Designing a minibinder against an Acinetobacter hotdog fold protein

The target is a hotdog fold domain-containing protein from an unclassified Acinetobacter.

Target sequence: MNNRTLNVWNIAKKLPLGKVLFNQMIQLKAPYFKSIRTKIIELRPDFCQVQMSKEKRILNHLDTVHAIALCNLAELTGGLMTEVTLPPSHRWIPDGMQVNYIKKATTDLTAVAYPLTPIQAGQSIPNRFVACVEVHDQNQALVFRAEINMWVTSR

Starting binder sequence: GISEEYAKKLAPAMLAFFENDDPDRPLVVEDDNMRVRMRIKDGVARIRLRVRRPDGTFKVWRERDRLSPDDN

Structure prediction before any mutation:
């Protein structure tokens, strides 16, 4: 049962504080994500949405969200989207990321991930999968964009 | 608080449960403040949860959900 992440999400979100519970489960498997304060809002094939709180510890000396915290958020959001999008017969690993810092990030943020080219029904699973991540501030202004190159192989 | 402590206790147990290959073993997590029992059988998750509120009373949830088919 290799797409357990989507099943875990669907079960967890029905429980009290389910999104908090799910986030803690992710952080146990991938402790580096503890450095940002996030909540997964939605998770389904071809889509992930994550909110990130603006906190003092992730700000730079100009009171804006640090560039690396944005990259961490992008990896979380894009990685979750990829995990529930690819079939359980395949694994993935990021092998590059291109980022653009578009506007100073000074509020709580919302990240959305989607594939650059969705996999069509019946299509052979490609060796390359690109996760696009867009981050908007509380005024819905785009502040950051990433394209994460995933190398996809059979298990 | 109790709400965050609930999630802190339940999260590792759920991870272990979903990584366990024994379909007949339920998840059971219990202490003075909560009890969770979950079983997945034939693609259906059945969950019973009891959590102590701050006022000392208990709130009970029962959930049942048909999981997405996959090739598990």
């Amino acid at each position: 049962m290799n797409n357990r992440t989507l099943n875990v999400w669907n079960i967890a979100k029905k429980l009290p504080l389910g999104k908090v519970l799910f986030n803690q489960m992710i952080q146990l498997k991938a402790p580096y994500f503890k450095s940002i304060r996030t909540k997964i809002i939605e998770l389904r094939p071809d889509f992930c949405q994550v909110q990130m709180s603006k906190e003092k510890r992730i700000l730079n000396h100009l009171d804006t969200v640090h560039a690396i915290a944005l990259c961490n958020l992008a990896e979380l959001t894009g990685g979750l989207m990829t995990e529930v999008t690819l079939p359980p017969s395949h694994r993935w690993i990021p092998d590059g990321m291109q980022v653009n810092y578009i506007k100073k990030a000074t509020t709580d943020l919302t990240a959305v991930a989607y594939p650059l080219t969705p996999i069509q029904a019946g299509q052979s699973i490609p060796n390359r999968f690109v996760a696009c991540v867009e981050v908007h501030d509380q005024n819905q202004a785009l502040v950051f964009r990433a394209e994460i190159n995933m190398w996809v192989t059979s298990r | 608080g109790i709400s965050e402590e609930y999630a802190k206790k339940l999260a590792p147990a759920m991870l272990a449960f979903f990584e366990n290959d024994d379909p007949d073993r339920p998840l059971v997590v219990e202490d003075d403040n909560m009890r969770v029992r979950m079983r997945i059988k034939d693609g259906v998750a059945r969950i019973r949860l009891r959590v102590r509120r701050p006022d000392g009373t208990f709130k009970v949830w029962r959930e049942r959900d048909r999981l997405s088919p996959d090739d598990n």

Every structure and every verdict on binding here comes from computation, not from experiment.

What happens when the starting binder, the first template, takes E4→K, L10→A and P12→A in its helix and D65→E in strand 4?

Prediction: The mutant is a far poorer predicted binder, and the template stays. Binder L10 and P12 originally rest on target L21 and L28, binder D65 lies against target K14, and binder E4 only grazes the surface. The two alanines plausibly remove hydrophobic contact, but the mutant cannot be placed reliably on the target, and no single change can be blamed.

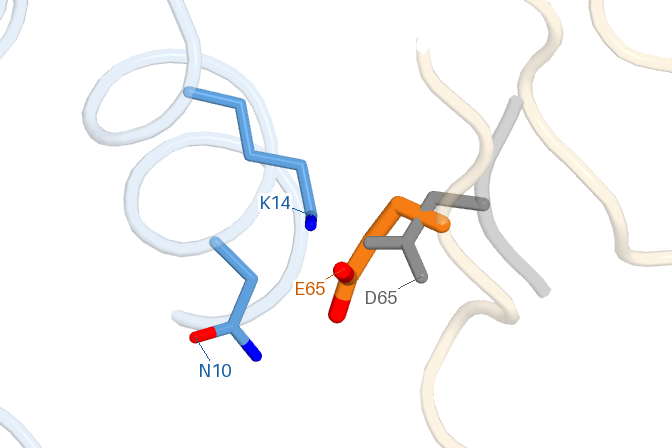
Binder D65→E beside target N10 and K14, with the old side chain in gray, the new one in orange and target residues in blue. Here and below, any dashes link polar atoms that lie close in one sampled model; the text counts only contacts that most of the models share.

How does the binder fare with Y6→L, A7→L, L10→Y and F18→V, all in the helix?

Prediction: The set is computed to be strongly unfavorable and is dropped. In the template, binder Y6 hydrogen-bonds to the backbone of target P16, binder A7 and L10 share target L21, and binder F18 covers target R4, V8 and I11. No dependable complex emerges for the mutant. All four new residues can make hydrophobic contacts, which suggests that size and shape matter too.

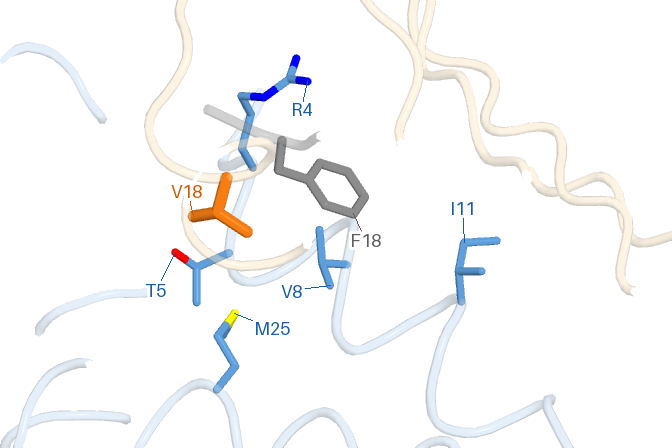
Binder F18→V with target R4, T5, V8, I11 and M25.

What about A7→I in the helix, L49→M and W61→Y in the strands, and D71→A in the tail?

Prediction: This mutant is a better predicted binder and becomes the template. Where binder A7 reaches only target L21, I7 meets target L17, V20, L21 and Q24. Binder positions 49 and 61 stay against target P16, and position 71 has no steady contact before or after. A larger branched side chain filling a mostly nonpolar patch is the likeliest explanation, although A7→I is not tested alone.

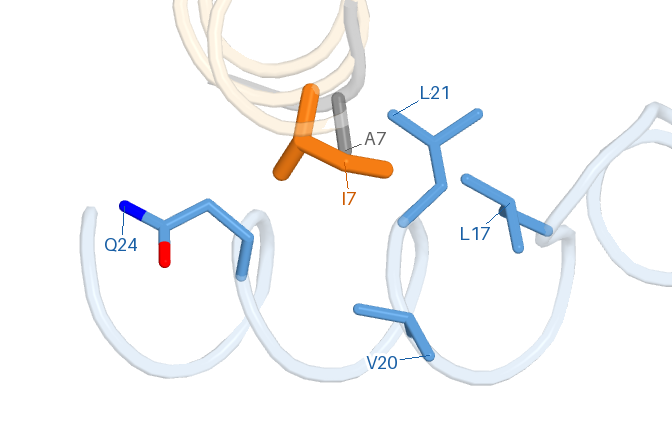
Binder A7→I with target L17, V20, L21 and Q24.

What follows from Y6→R, L10→F and L15→R in the helix, together with M49→L in strand 3?

Prediction: A far poorer predicted binder results, so the template stands. Binder Y6 ordinarily lies on target P16 and L17, binder L10 on target L21, binder L15 on target L28 and K29, and binder M49 on target P16. The mutant has no trustworthy placement. Two arginines may suit this largely hydrophobic surface badly, especially near the positive target K29.

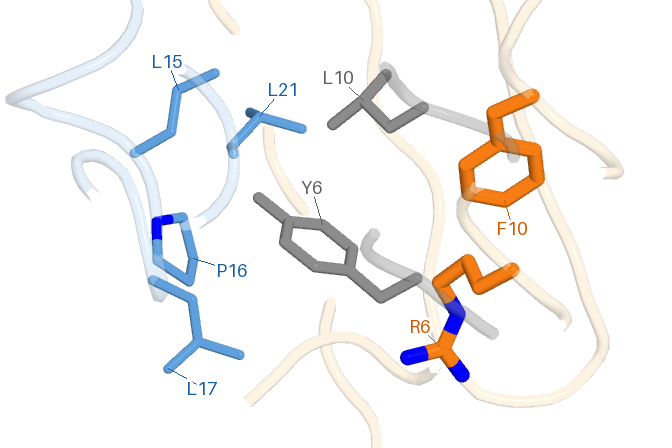
Binder Y6→R and L10→F, laid onto the template's pose, with target L15, P16, L17 and L21.

What do two alanines do, M14→A in the helix and D65→A in strand 4?

Prediction: The pair is computed to be very unfavorable and is not kept. Binder M14 spans target A12, L15, L21 and M25, of which alanine retains only M25. Binder A65 touches target I11 and K14 but cannot form the aspartate's salt bridge to that lysine. Binder Y6 also lets go of target P16. Lost packing and lost charge pairing could each contribute.

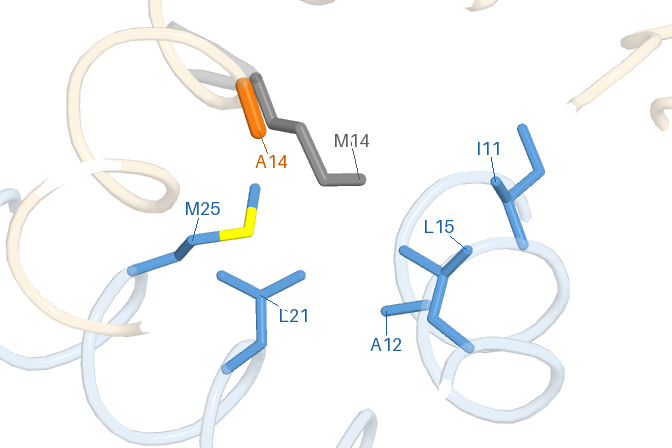
Binder M14→A with target I11, A12, L15, L21 and M25.

What is the effect of S68→D in the binder's tail?

Prediction: The change is computed to be favorable and joins the template. Both serine and aspartate make a backbone hydrogen bond to target N7, so the local contact does not explain the gain. Elsewhere, binder R64 adds a backbone hydrogen bond to target K14, and binder N72 settles against target P87 and P88. The aspartate may act indirectly, by influencing how the tail lies.

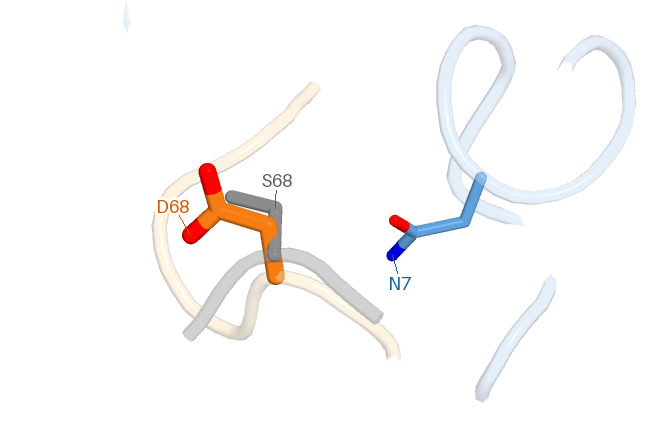
Binder S68→D beside target N7.

How does the helix take L15→Y?

Prediction: The mutant is about equal as a predicted binder, and the template keeps leucine. Tyrosine preserves the contacts with target L28 and K29 and adds target M25, while binder Y6 gains target L21. In exchange, binder A11, M14 and R64 lose contacts with target Q24, L21 and K14, respectively. The ring seems to fit, with gains and losses roughly cancelling.

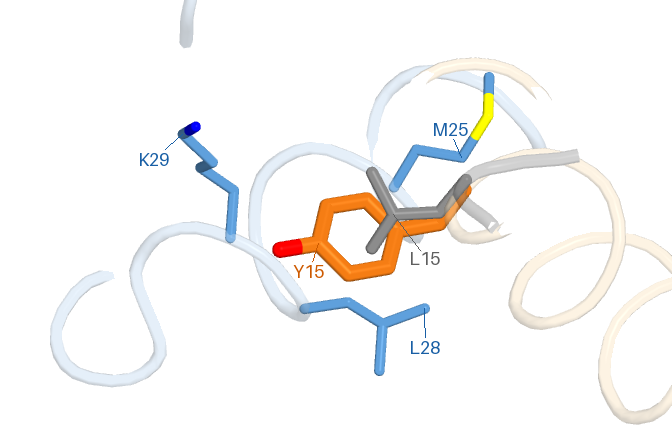
Binder L15→Y with target M25, L28 and K29.

And what of A11→V, one helical turn away?

Prediction: Valine makes a far poorer predicted binder, so alanine stays. Binder A11 sits against target Q24, and with valine there no reliable complex is found. Because the change comes alone, it shows that this position is sensitive. The helix probably lies too close to the target to admit a branched side chain, and valine is also less suited to a helix.

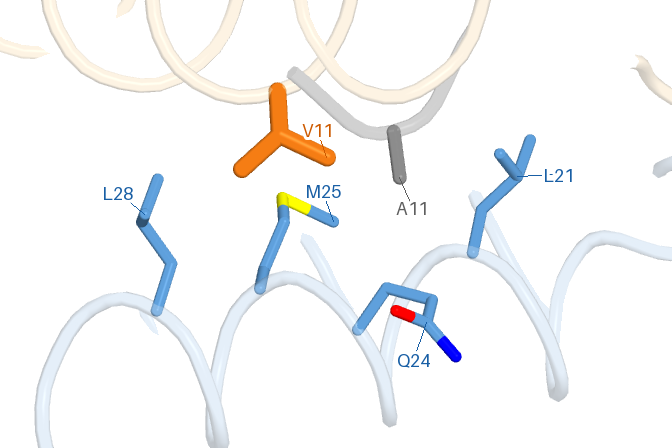
Binder A11→V with target L21, Q24, M25 and L28.

What comes of pairing F18→W in the helix with A45→K in strand 3?

Prediction: Together they are computed to be highly unfavorable, and neither is kept. Binder F18 covers target V8 and I11, and binder A45 also touches that isoleucine. The mutant docks differently, with W18 holding only target I11 and K45 finding no lasting partner. A bulkier ring, a charge beside a hydrophobic residue, or both may force the rearrangement.

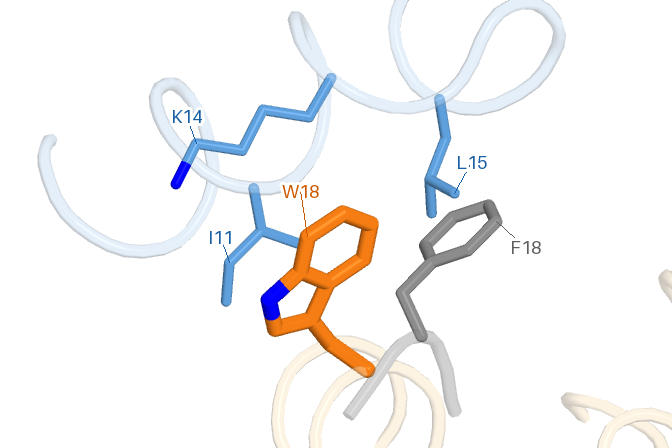
Binder F18→W with target I11, K14 and L15, the old binder laid onto the new pose.

Where do I7→A and K9→R in the helix lead, combined with D68→S and A71→D in the tail?

Prediction: They give a poorer predicted binder, leaving the template as it is. Binder A7 keeps target V20 and L21 but gives up L17 and Q24. Binder position 68 loses its hydrogen bond to target N7, and position 71 loses its hold on target R4 and L6. Binder position 9 has no steady contact either way. Three changes restore starting residues, which supports the value of I7, D68 and A71 as a group.

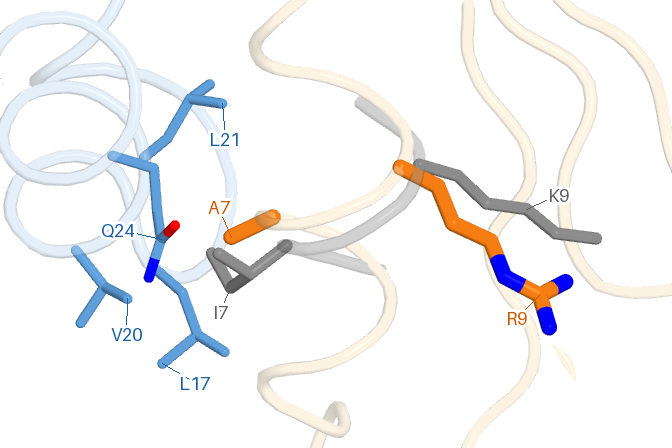
Binder I7→A and K9→R with target L17, V20, L21 and Q24.

What does A71→N do in the tail?

Prediction: It is computed to be unfavorable, and alanine remains. Binder A71 makes a backbone hydrogen bond to target R4 and nestles against target L6, whereas asparagine holds neither. Binder N72 also leaves target P87 and P88, and binder R64 loses its bond to target K14. Since aspartate likewise lacks the alanine's contacts, a small nonpolar residue appears to help seat the tail.

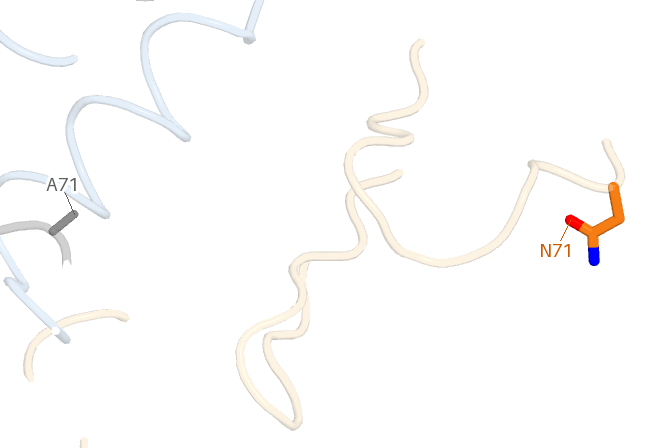
Binder A71→N, the old binder laid onto the new pose, with no target residue close enough to draw.

How does M38→I in strand 2 compare with the template?

Prediction: The mutant is a poorer predicted binder and is set aside. Binder M38 reaches target I11, while isoleucine only brushes target I11 and L15. At target K14, binder I47 gains a contact and binder R64 loses its hydrogen bond. Both side chains are hydrophobic, so methionine's length and flexibility probably make the difference.

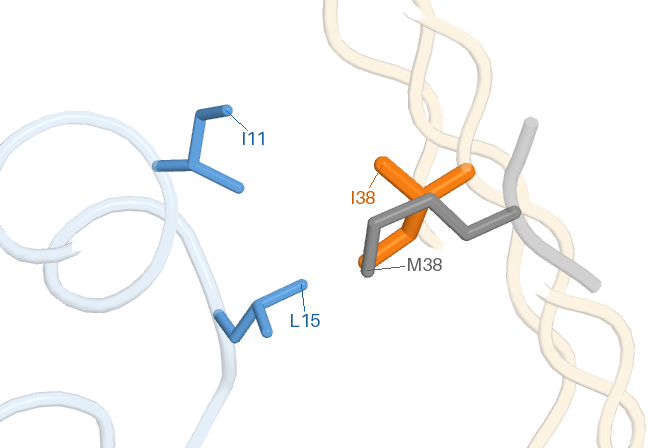
Binder M38→I with target I11 and L15.

What if S3→M in the helix comes with N20→L and D21→M in the following loop and N72→H at the chain's end?

Prediction: The combination is computed to be strongly unfavorable and is discarded. Binder S3, N20 and D21 have little contact in the template. Binder N72, however, pairs backbone to backbone with target L6, hydrogen-bonds to the backbones of target E83 and L86, and rests on target P87 and P88. Histidine may not reproduce that network, though with four changes and no reliable complex this remains a guess.

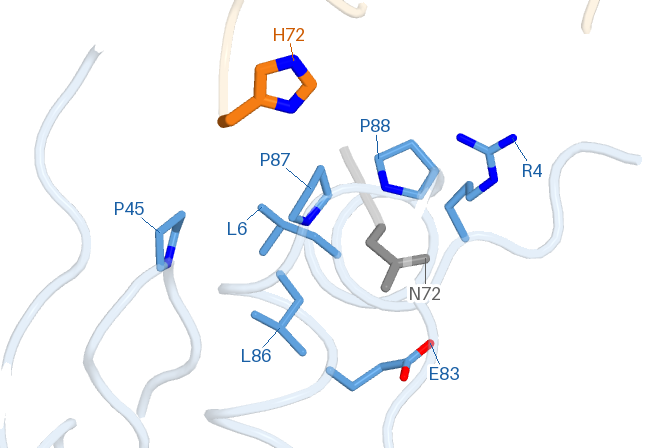
Binder N72→H, laid onto the template's pose, with target residues including L6, E83, L86, P87 and P88.

How do Y6→K, L10→E and E19→D in the helix play out alongside M49→K in strand 3?

Prediction: The mutant is a much poorer predicted binder, and the template is unchanged. Binder Y6, L10 and M49 together cover target P16, L17 and L21, while binder E19 just skims target K29. The mutant finds no convincing position. Burying three charges against nonpolar residues would strip them of water with little in return, a likely cause.

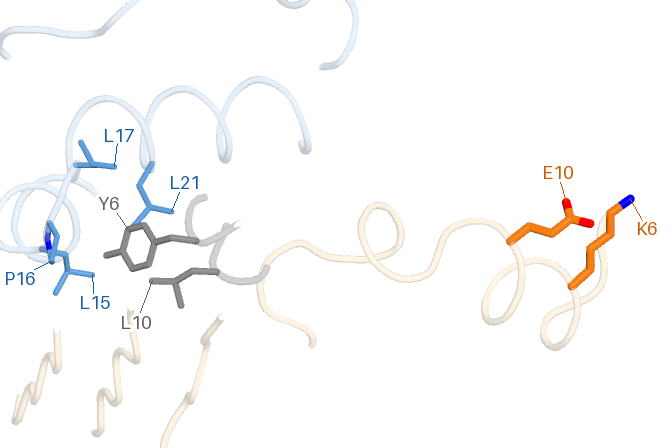
Binder Y6→K and L10→E, laid onto the template's pose, with target L15, P16, L17 and L21.

What happens with Y6→I in the helix and V51→L in strand 3?

Prediction: The pair yields a better predicted binder, which becomes the template. Binder I6 gives up the tyrosine's hydrogen bond and packing at target P16 and only grazes target L17. Binder L51, unlike valine, reaches that proline. Binder L15 gains target M25 and binder M49 gains target L15, although binder A11 and M14 lose some contacts. The strand may be taking over the cover of target P16, but neither change is tested alone.

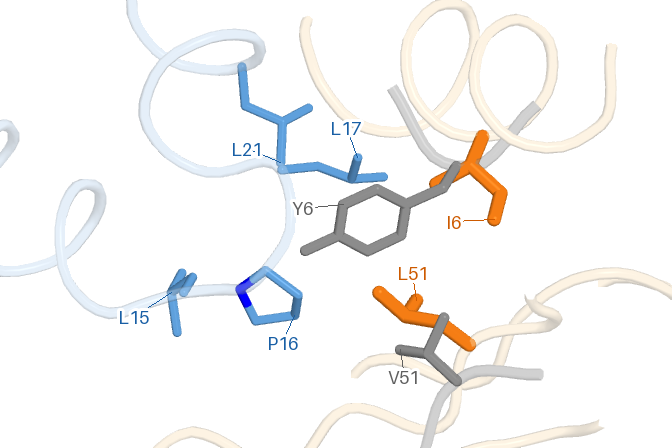
Binder Y6→I and V51→L with target L15, P16, L17 and L21.

What results from L10→A and F18→L in the helix, plus L67→M and D70→E in the tail?

Prediction: These changes are computed to be very unfavorable and are not carried forward. Binder A10 still touches target L21, but the whole binder shifts. Binder positions 18 and 67 both leave target I11 and pick up other partners, and position 70 loses its faint touch on target P88. The salt bridges from binder E19 to target K29 and from binder D65 to target K14 break. Losing the grip around target I11 may be what lets the binder slide.

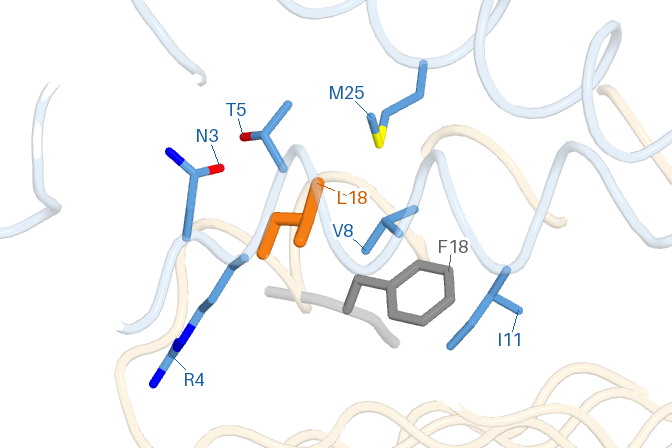
Binder F18→L with target N3, R4, T5, V8, I11 and M25.

How does the binder respond to T57→S in strand 4?

Prediction: The change is computed to be roughly neutral, and the template retains threonine. Neither residue makes lasting contact with the target, so removing a methyl group here presumably leaves the interface undisturbed.

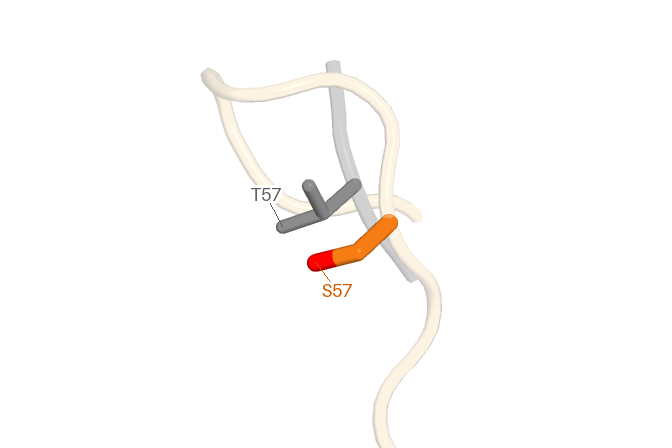
Binder T57→S, with no target residue near enough to draw.

What about F17→L in the helix with E63→K in strand 4?

Prediction: This mutant is a far poorer predicted binder and is dropped. Binder position 17 has no steady target contact in either form. Binder E63 barely reaches target K14 and L15, whereas K63 lies against that lysine, bringing like charges together. Despite new contacts from binder I2 and A11, binder I7 loses target V20 and binder E19 loses its salt bridge to target K29. Repulsion is one possible cause, and disturbed packing within the binder is another.

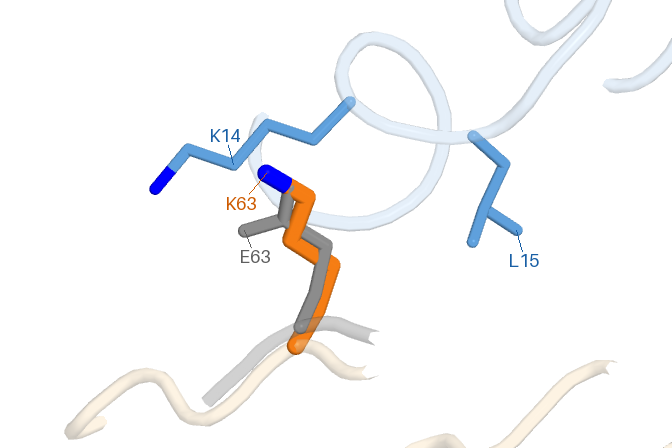
Binder E63→K with target K14 and L15.

What does L15→A do in the binder's helix?

Prediction: Alanine is computed to be strongly unfavorable, so leucine stays. Binder L15 lies across target M25, L28 and K29, and without it no dependable complex forms. Tyrosine is tolerated here and arginine appears in a far poorer mutant, so the position seems to need a sizeable, mostly hydrophobic side chain.

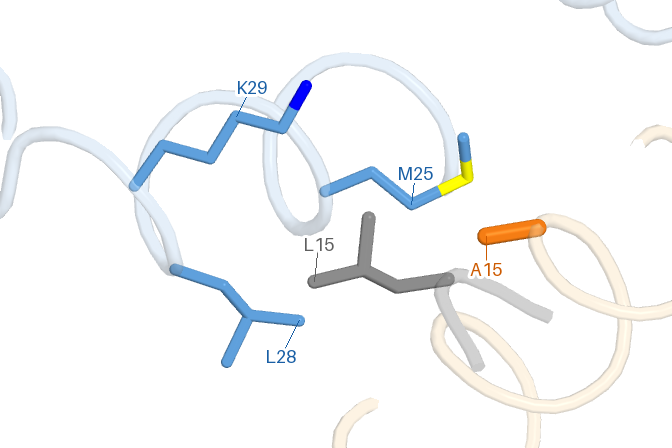
Binder L15→A with target M25, L28 and K29.

The best design overall is the template carrying Y6→I, A7→I, L49→M, V51→L, W61→Y, S68→D and D71→A. It is a far better predicted binder than the start, and its interface is modelled with confidence.

Final binder sequence: GISEEIIKKLAPAMLAFFENDDPDRPLVVEDDNMRVRMRIKDGVARIRMRLRRPDGTFKVYRERDRLDPDAN

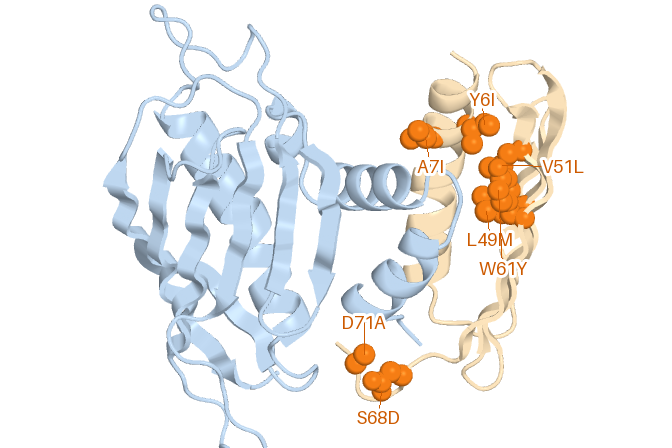
The whole final complex, with the target pale blue, the binder pale orange and side chains that differ from the start as orange spheres.

Against this target, the predictions favor a closely fitted hydrophobic helix face. Binder I7, L10, M14 and L15 cover target L17, V20, L21, M25 and L28, with bulk needed at binder position 15 and a small alanine preferred at 11. Target I11 is best served by phenylalanine at binder position 18, with methionine at 38, alanine at 45 and leucine at 67 around it. Binder M49, L51 and Y61 surround target P16, and in that arrangement the hydrogen bond from binder position 6 is dispensable.

Among polar contacts, the favored design pairs acidic binder E19 and D65 with target K29 and K14. Its tail has aspartate at 68, alanine at 71 against target L6, and asparagine at 72 bonding to the target's backbone.

The predictions argue most directly against valine at binder position 11, alanine at 15, isoleucine at 38 and asparagine at 71, since each is tested alone. Less certainly, the combined changes argue against placing charges on the hydrophobic face, setting a lysine beside target K14, resizing binder F18 or replacing binder N72.